The target is a PqqD family protein from Sphingomonas, possibly a single domain of it: MAEAEPLDAVALAVWGAALADSTLVTQSSGVIGAEVDGETVLIGVDTGRYYGFDPVGSAIWLAIATPIRVDALCAKMIAHFAGDARAITLETRTFVARLLSRGLARTAD

The starting binder is a nanobody (VHH), numbered sequentially along the chain: QVQLVESGGGLVQPGRSLRLSCAASGYISPFDEMAWYRQAPGKQRELVASIILFDFAEYADSVKGRFTISRDNGKNTVYLQMNSLKPEDTAVYYCNVNNRRYWGQGTQVTVSS

A model of the two together, with the target as the first chain:
Amino acid sequence: MAEAEPLDAVALAVWGAALADSTLVTQSSGVIGAEVDGETVLIGVDTGRYYGFDPVGSAIWLAIATPIRVDALCAKMIAHFAGDARAITLETRTFVARLLSRGLARTAD
Amino acid sequence: QVQLVESGGGLVQPGRSLRLSCAASGYISPFDEMAWYRQAPGKQRELVASIILFDFAEYADSVKGRFTISRDNGKNTVYLQMNSLKPEDTAVYYCNVNNRRYWGQGTQVTVSS
Repeated sequence: MAEAEPLDAVALAVWGAALADSTLVTQSSGVIGAEVDGETVLIGVDTGRYYGFDPVGSAIWLAIATPIRVDALCAKMIAHFAGDARAITLETRTFVARLLSRGLARTAD
Repeated sequence: QVQLVESGGGLVQPGRSLRLSCAASGYISPFDEMAWYRQAPGKQRELVASIILFDFAEYADSVKGRFTISRDNGKNTVYLQMNSLKPEDTAVYYCNVNNRRYWGQGTQVTVSS
């Protein structure tokens, strides 16, 4: 009977952490994107929703242009960005979970 | 516990701009999602824009290209820059943290000649 928490940032982080290392993730086909000055702008073709990312989110987005394992993606981000490897891994996995939740990315097996 | 205080609403003419601010008190993590919703009279509250980690922003179709959400993590503050305002943007705007868990009191935006 605990207080049920609504879905929140902790839930996204848990979903990201639960992705198997071997899961392939890639951009969905129903997304139109452009990059301007290191930032990404996307439109979901079916929904018409508009999305944006800063340069870090853009780097992740570009790295999944073709299918990539979750662990390989995190290794790329650790190699590319300065900072704590565990924090970069958690952030990358959480960002991927957000992309999956919005249908901007998909898994490929 | 998080308290949210919105500011920046008002009455403006069509085509003008407003900038809404929402200051959060209490703990806000880098993973917390912050958002703006709005509710016009007789309508359901709708998402306007949200922002999370890496400035991953999402916008409702109706505000595309006109509104920009941004976040200052150092000040626990989220902003909504509203450009090219239309009468259809008239609503009470609510700040939200974590998928409808925490709400501010709302700030009225009225766009009228």

Every structure and outcome here is a computed prediction of the interface, and none has been measured in a laboratory.

## Candidate 1: Y59Q

In the binder's CDR2, Tyr59 lies against the target's Tyr50, and their backbones share a hydrogen bond. What happens with glutamine here?

Result: Predicted binding is much weaker, and the starting design remains the incumbent. The variant cannot be placed reliably on the target. Glutamine can make the same backbone bond, so the likely loss is the aromatic ring's contact with Tyr50.

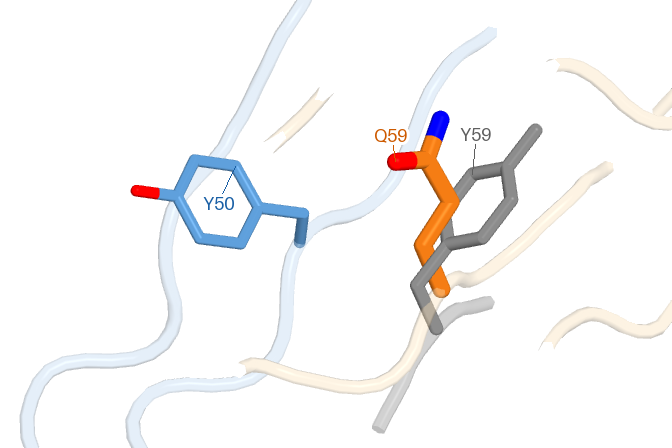
Y59Q beside target Tyr50, with the old side chain in gray, the new one in orange and target residues in blue. Here and below, any dashes link polar atoms that lie close in one sampled model; a bond that most other predictions lack is treated as absent in the text.

## Candidate 2: P30R

Binder Pro30, in CDR1, has no consistent contact with the target. How does a long, positively charged arginine compare?

Result: Predicted binding is stronger, so P30R is carried forward. Arg30 reaches the target's Glu91, resting against it and forming a salt bridge. The gain probably comes from pairing opposite charges at a previously idle position.

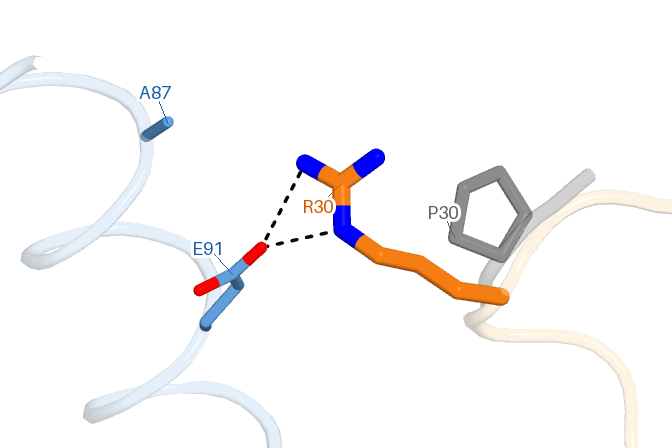
P30R with target Ala87 and Glu91.

## Candidate 3: N98D

Asn98 in the binder's CDR3 grazes the target's Asp8 and Ala9. What does aspartate, similar in shape but charged, do here?

Result: The incumbent stays, because predicted binding is far weaker. No trustworthy bound structure emerges. Repulsion from target Asp8 is plausible, although so faint an original contact hardly explains so large a loss.

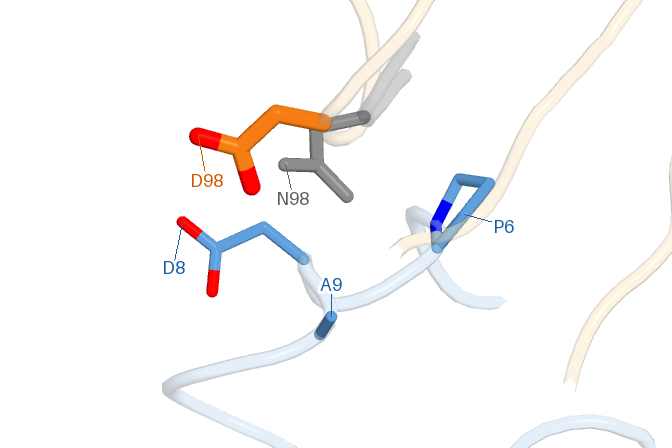
N98D with target Pro6, Asp8 and Ala9.

## Candidate 4: A57H and E58M

In CDR2, binder Ala57 makes a backbone hydrogen bond with target Gly52. Binder Glu58 contacts the target's Arg49 and Tyr51 and forms salt bridges with its Arg49 and Arg102. How do histidine and methionine fare in their places?

Result: The pair makes predicted binding much weaker and is dropped. The binder's position becomes uncertain. Methionine cannot form the salt bridges, and histidine may crowd the paired backbones, but the two effects cannot be separated.

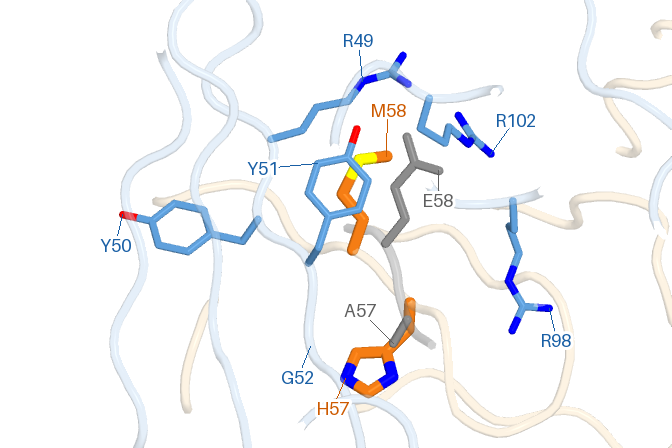
A57H and E58M with target Arg49, Tyr50, Tyr51, Gly52, Arg98 and Arg102.

## Candidate 5: F31L

Phe31 in the binder's CDR1 covers Leu90, Glu91 and Thr94 on a target helix. What follows from using leucine, also hydrophobic but smaller?

Result: Predicted binding is weaker, and Phe31 is kept. Leu31 touches only Thr94, suggesting that the broad ring is needed to span this stretch of helix.

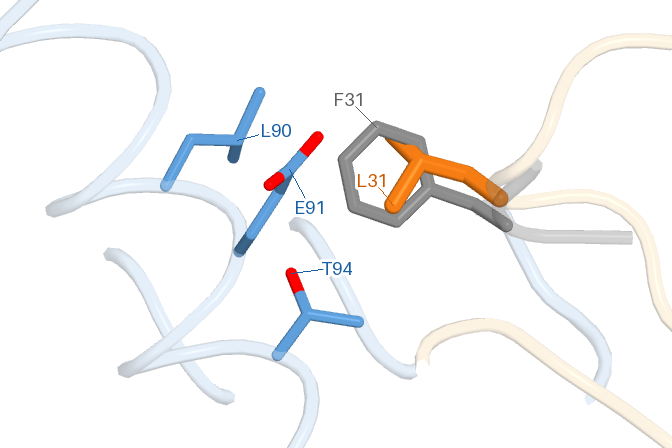
F31L with target Leu90, Glu91 and Thr94.

## Candidate 6: R30H and E33N

The binder's CDR1 forms salt bridges from Arg30 to target Glu91 and from Glu33 to target Arg98. How does the design respond to histidine and asparagine?

Result: Much weaker binding is predicted, leaving the incumbent in place. The complex has no dependable arrangement. Both replacements are shorter and largely uncharged, so they probably forfeit the salt bridges, though neither edit can be blamed alone.

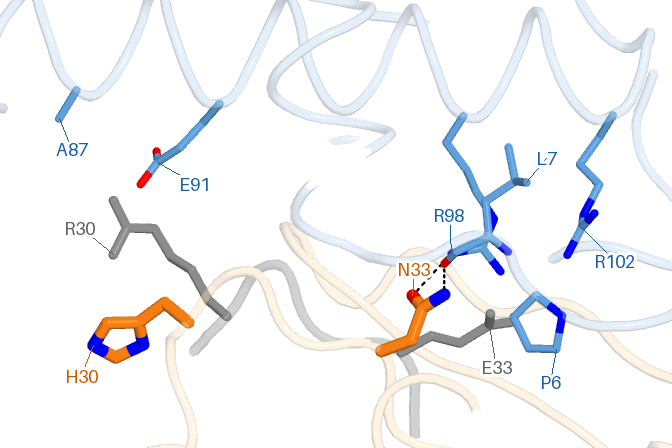
R30H and E33N with target Pro6, Leu7, Ala87, Glu91, Arg98 and Arg102.

## Candidate 7: A57T

Binder Ala57 meets the target's Gly52 through a backbone hydrogen bond. What changes with threonine, which is branched and carries a hydroxyl?

Result: Predicted binding is stronger, and A57T joins P30R in the incumbent. Thr57 keeps the backbone bond and adds a side-chain hydrogen bond to the backbone of Gly52. A compact polar residue seems to suit this strand edge, and threonine's preference for extended conformations may also help.

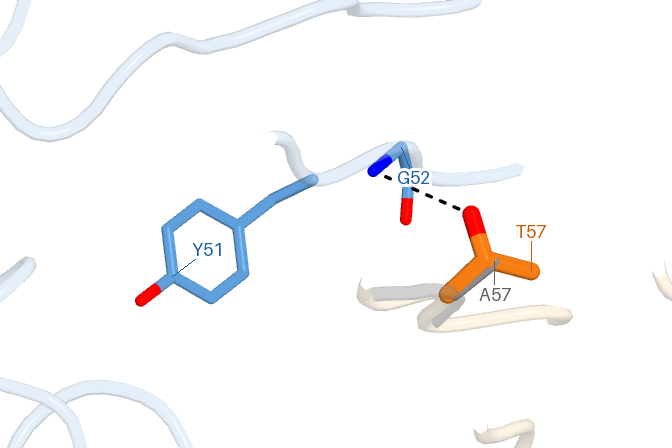
A57T with target Tyr51 and Gly52.

## Candidate 8: F56L

Phe56 in the binder's CDR2 sits among the target's Tyr51, Phe53, Phe95, Arg98, Leu99 and Leu104. How does leucine do in this largely hydrophobic pocket?

Result: Predicted binding becomes far weaker, so Phe56 stays. The variant finds no convincing placement. Hydrophobicity alone appears insufficient, as leucine lacks the size and flat face to fill the pocket the same way.

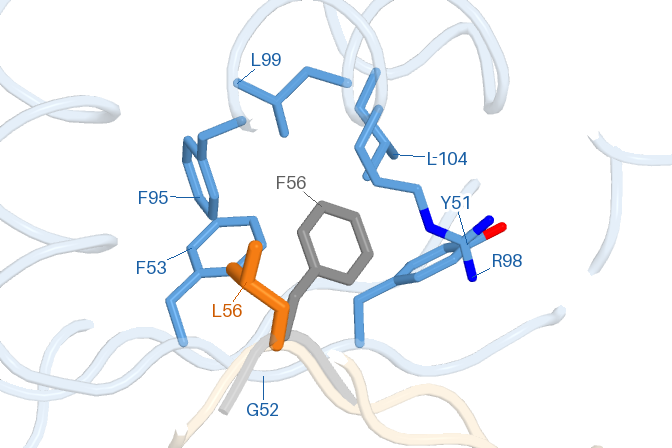
F56L overlaid on the incumbent's pose, with target Tyr51, Gly52, Phe53, Phe95, Arg98, Leu99 and Leu104.

## Candidate 9: L53Y and F56Q

Binder Leu53, in CDR2, rests on target Glu91 and Thr94, while binder Phe56 occupies the hydrophobic pocket. What is the effect of tyrosine at the first and glutamine at the second?

Result: Neither edit is kept, as predicted binding is much weaker. How the variant would dock is unresolved. A polar amide is probably a poor substitute for the ring in that pocket, and the tyrosine's own effect is unknown.

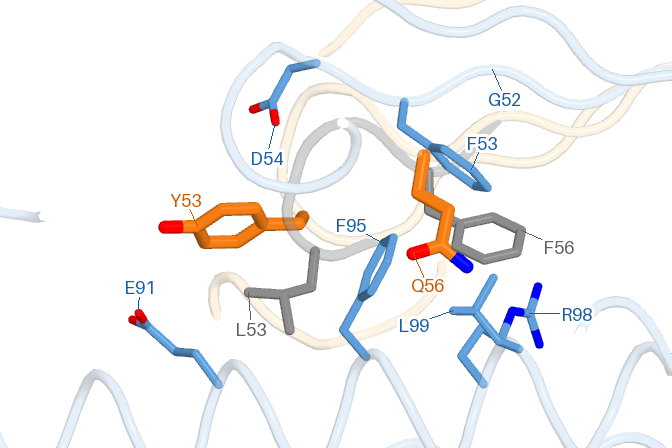
L53Y and F56Q overlaid on the incumbent's pose, with target Gly52, Phe53, Asp54, Glu91, Phe95, Arg98 and Leu99.

## Candidate 10: R100H

Arg100 in the binder's CDR3 only brushes the target's Glu5. What difference does histidine make?

Result: Predicted binding is essentially unchanged, and the incumbent stands. His100 has no persistent target contact, and binder Phe56 loses its contact with target Tyr51. The arginine's fleeting approach to Glu5 apparently contributes little.

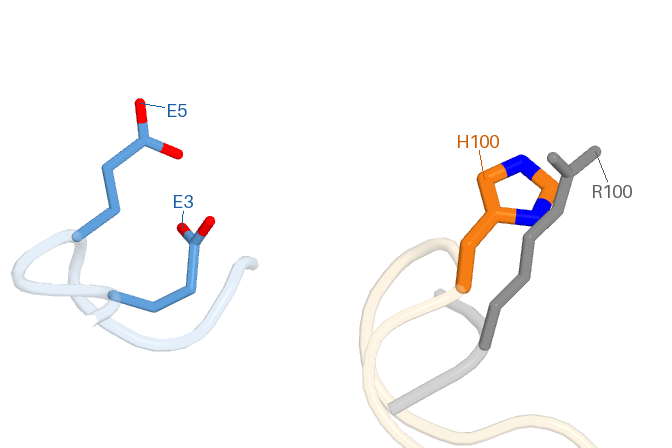
R100H with target Glu3 and Glu5.

## Candidate 11: S50G

Binder Ser50, in CDR2, makes marginal contact with target Arg98. What happens when its side chain is removed?

Result: Weaker binding is predicted, so serine remains. Gly50 makes no lasting target contact, while binder Asn99 gains one with target Asp8. These small shifts do not explain the loss, but glycine may loosen the strand supporting CDR2.

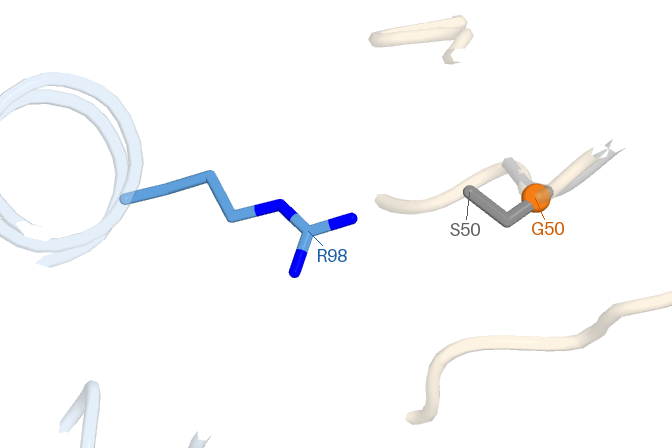
S50G with target Arg98.

## Candidate 12: F54R and R101S

In CDR2, binder Phe54 nestles against the target's Val56, Gly57, Ile60, Glu91 and Phe95, and its backbone bonds to that of target Asp54. In CDR3, binder Arg101 skims target Asp8. How do arginine and serine perform in these respective spots?

Result: Predicted binding is far weaker, and both edits are discarded. The bound geometry is left in doubt. Arginine probably fits poorly in the mostly nonpolar site, even with Glu91 nearby, but R101S may also contribute.

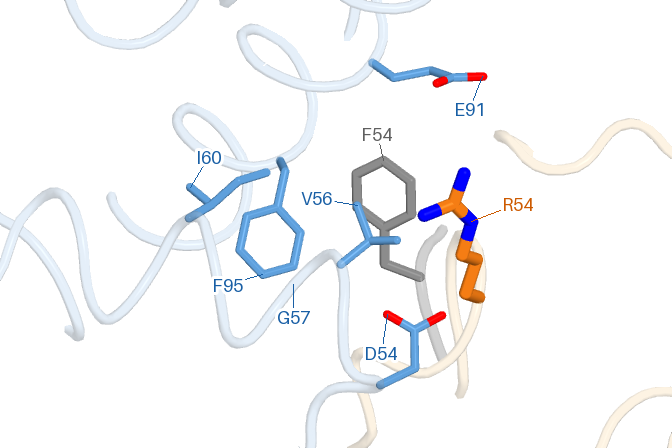
F54R overlaid on the incumbent's pose, with target Asp54, Val56, Gly57, Ile60, Glu91 and Phe95.

## Candidate 13: D55G

Asp55 in the binder's CDR2 lies against the target's Asp54, bringing negative charges close together. What does glycine do here?

Result: Predicted binding is weaker, and the incumbent keeps Asp55. Gly55 removes the charge conflict and makes a backbone hydrogen bond to target Asp54, so the contacts offer no clear explanation. Aspartate may help shape the turn between binder Phe54 and Phe56, which glycine would make more flexible.

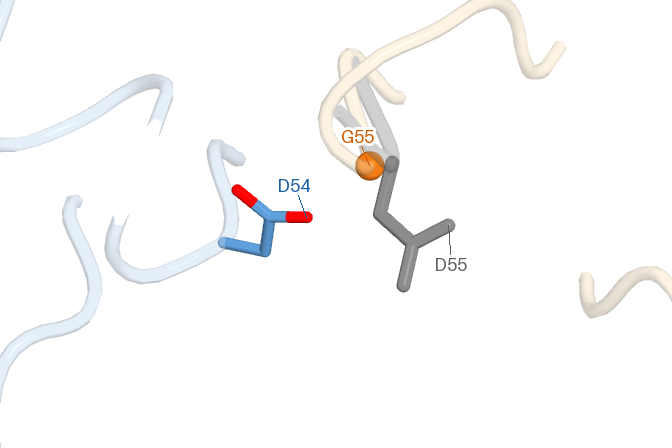
D55G with target Asp54.

## Candidate 14: F56Y

Binder Phe56 is enclosed by the target's Tyr51, Phe53, Phe95, Arg98, Leu99 and Leu104. What comes of keeping the ring and adding a hydroxyl?

Result: Predicted binding is much weaker, and the edit is dropped. No reliable complex is obtained. The pocket may have neither room nor a hydrogen-bond partner for the hydroxyl. Together with the leucine result, this suggests a close fit to phenylalanine.

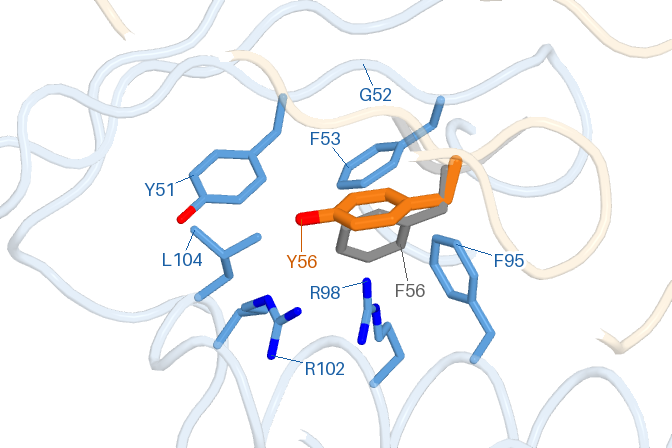
F56Y overlaid on the incumbent's pose, with target Tyr51, Gly52, Phe53, Phe95, Arg98, Arg102 and Leu104.

## Candidate 15: L53F and F56M

Binder Leu53 contacts target Glu91 and Thr94, and binder Phe56 fills the pocket beside target Phe95. What if position 53 takes a ring and position 56 a flexible methionine?

Result: The incumbent holds, with far weaker binding predicted for this pair. The binder has no well-defined place on the target. Losing the ring at 56 is a likely cause given the earlier single edits, though L53F is not tested alone.

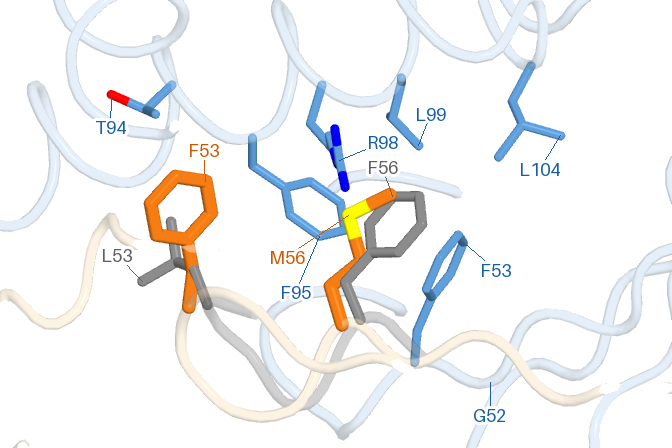
L53F and F56M with target Gly52, Phe53, Thr94, Phe95, Arg98, Leu99 and Leu104.

## Candidate 16: I52A and F54Y

In CDR2, binder Ile52 leans on target Arg98. Binder Phe54 contacts the target's Val56, Gly57, Ile60, Glu91 and Phe95, with a backbone bond to target Asp54. How does trimming the first and adding a hydroxyl to the second turn out?

Result: Predicted binding is stronger, and both edits enter the incumbent. Ala52 still touches Arg98, while Tyr54 keeps the earlier contacts and adds a hydrogen bond to Glu91. Binder Phe56 gains contact with target Arg102. Binder Glu58 no longer rests against that arginine but keeps the salt bridge, and binder Leu53 leaves target Thr94.

The hydroxyl's polar partner is a plausible source of the gain, as is extra room around Arg98. Neither edit is isolated, so the credit belongs to the pair.

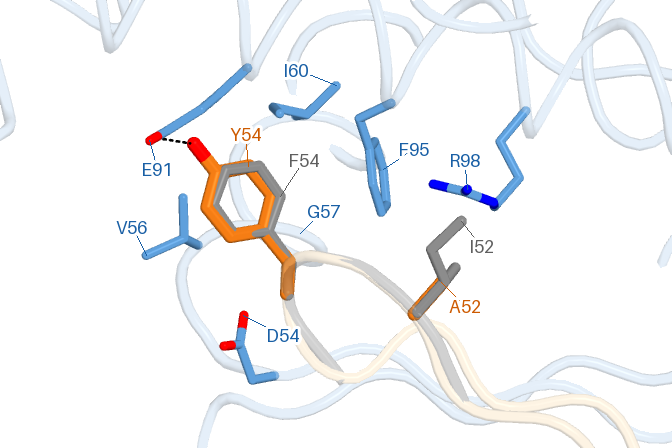
I52A and F54Y with target Asp54, Val56, Gly57, Ile60, Glu91, Phe95 and Arg98.

## Candidate 17: Y54P and D55N

Binder Tyr54 lies among the target's Val56, Gly57, Ile60 and Phe95 and hydrogen-bonds to its Glu91 and the backbone of its Asp54. Binder Asp55 sits against that same aspartate. What do proline and asparagine do to this turn?

Result: Predicted binding is much weaker, so the incumbent is retained. The variant's placement is unreliable. Proline removes the aromatic ring and hydroxyl and constrains the backbone, which could mask any benefit from neutralizing Asp55.

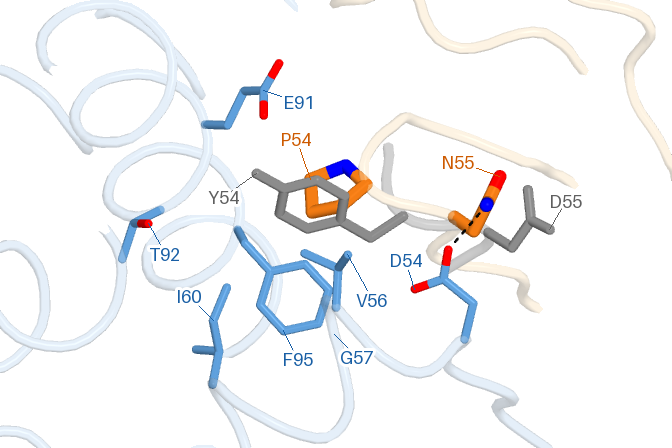
Y54P and D55N with target Asp54, Val56, Gly57, Ile60, Glu91, Thr92 and Phe95.

## The design and its target

The best design overall is candidate 16, carrying P30R, I52A, F54Y and A57T: QVQLVESGGGLVQPGRSLRLSCAASGYISRFDEMAWYRQAPGKQRELVASIALYDFTEYADSVKGRFTISRDNGKNTVYLQMNSLKPEDTAVYYCNVNNRRYWGQGTQVTVSS

Its predicted binding is much stronger than the starting design's, although confidence in the modelled interface is only moderate.

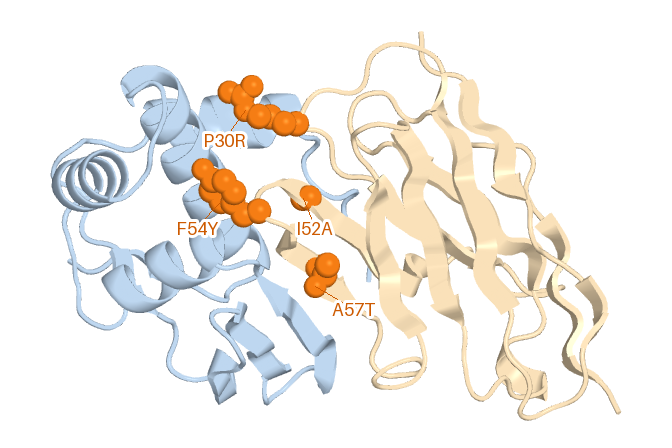
The final complex, with the target in pale blue, the binder in pale orange and side chains that differ from the start as orange spheres.

The predictions favor an interface carried mainly by CDR2. Binder position 56 needs phenylalanine for the pocket formed by the target's Tyr51, Phe53, Phe95, Leu99 and Leu104. Position 54 suits an aromatic ring against target Val56, Gly57, Ile60 and Phe95, with tyrosine, favored alongside Ala52, also reaching target Glu91. Along the target's strand, the favored residues are a small hydroxyl-bearing threonine at binder 57, which bonds to Gly52, and tyrosine at binder 59, which lies on Tyr50.

Around this core, the predictions favor a broad ring at binder 31 and complementary charges. Binder Arg30 pairs with target Glu91, and binder Glu58 with target Arg49 and Arg102. Binder Glu33 pairs with target Arg102 in the final model, having begun with Arg98. The evidence for both glutamates comes only from paired edits.

The predictions argue against replacing Phe56, even with tyrosine, and against giving up the rings at binder 31 or 59. They also disfavor glycine at binder 50 or 55 and aspartate at binder 98, near the target's Asp8.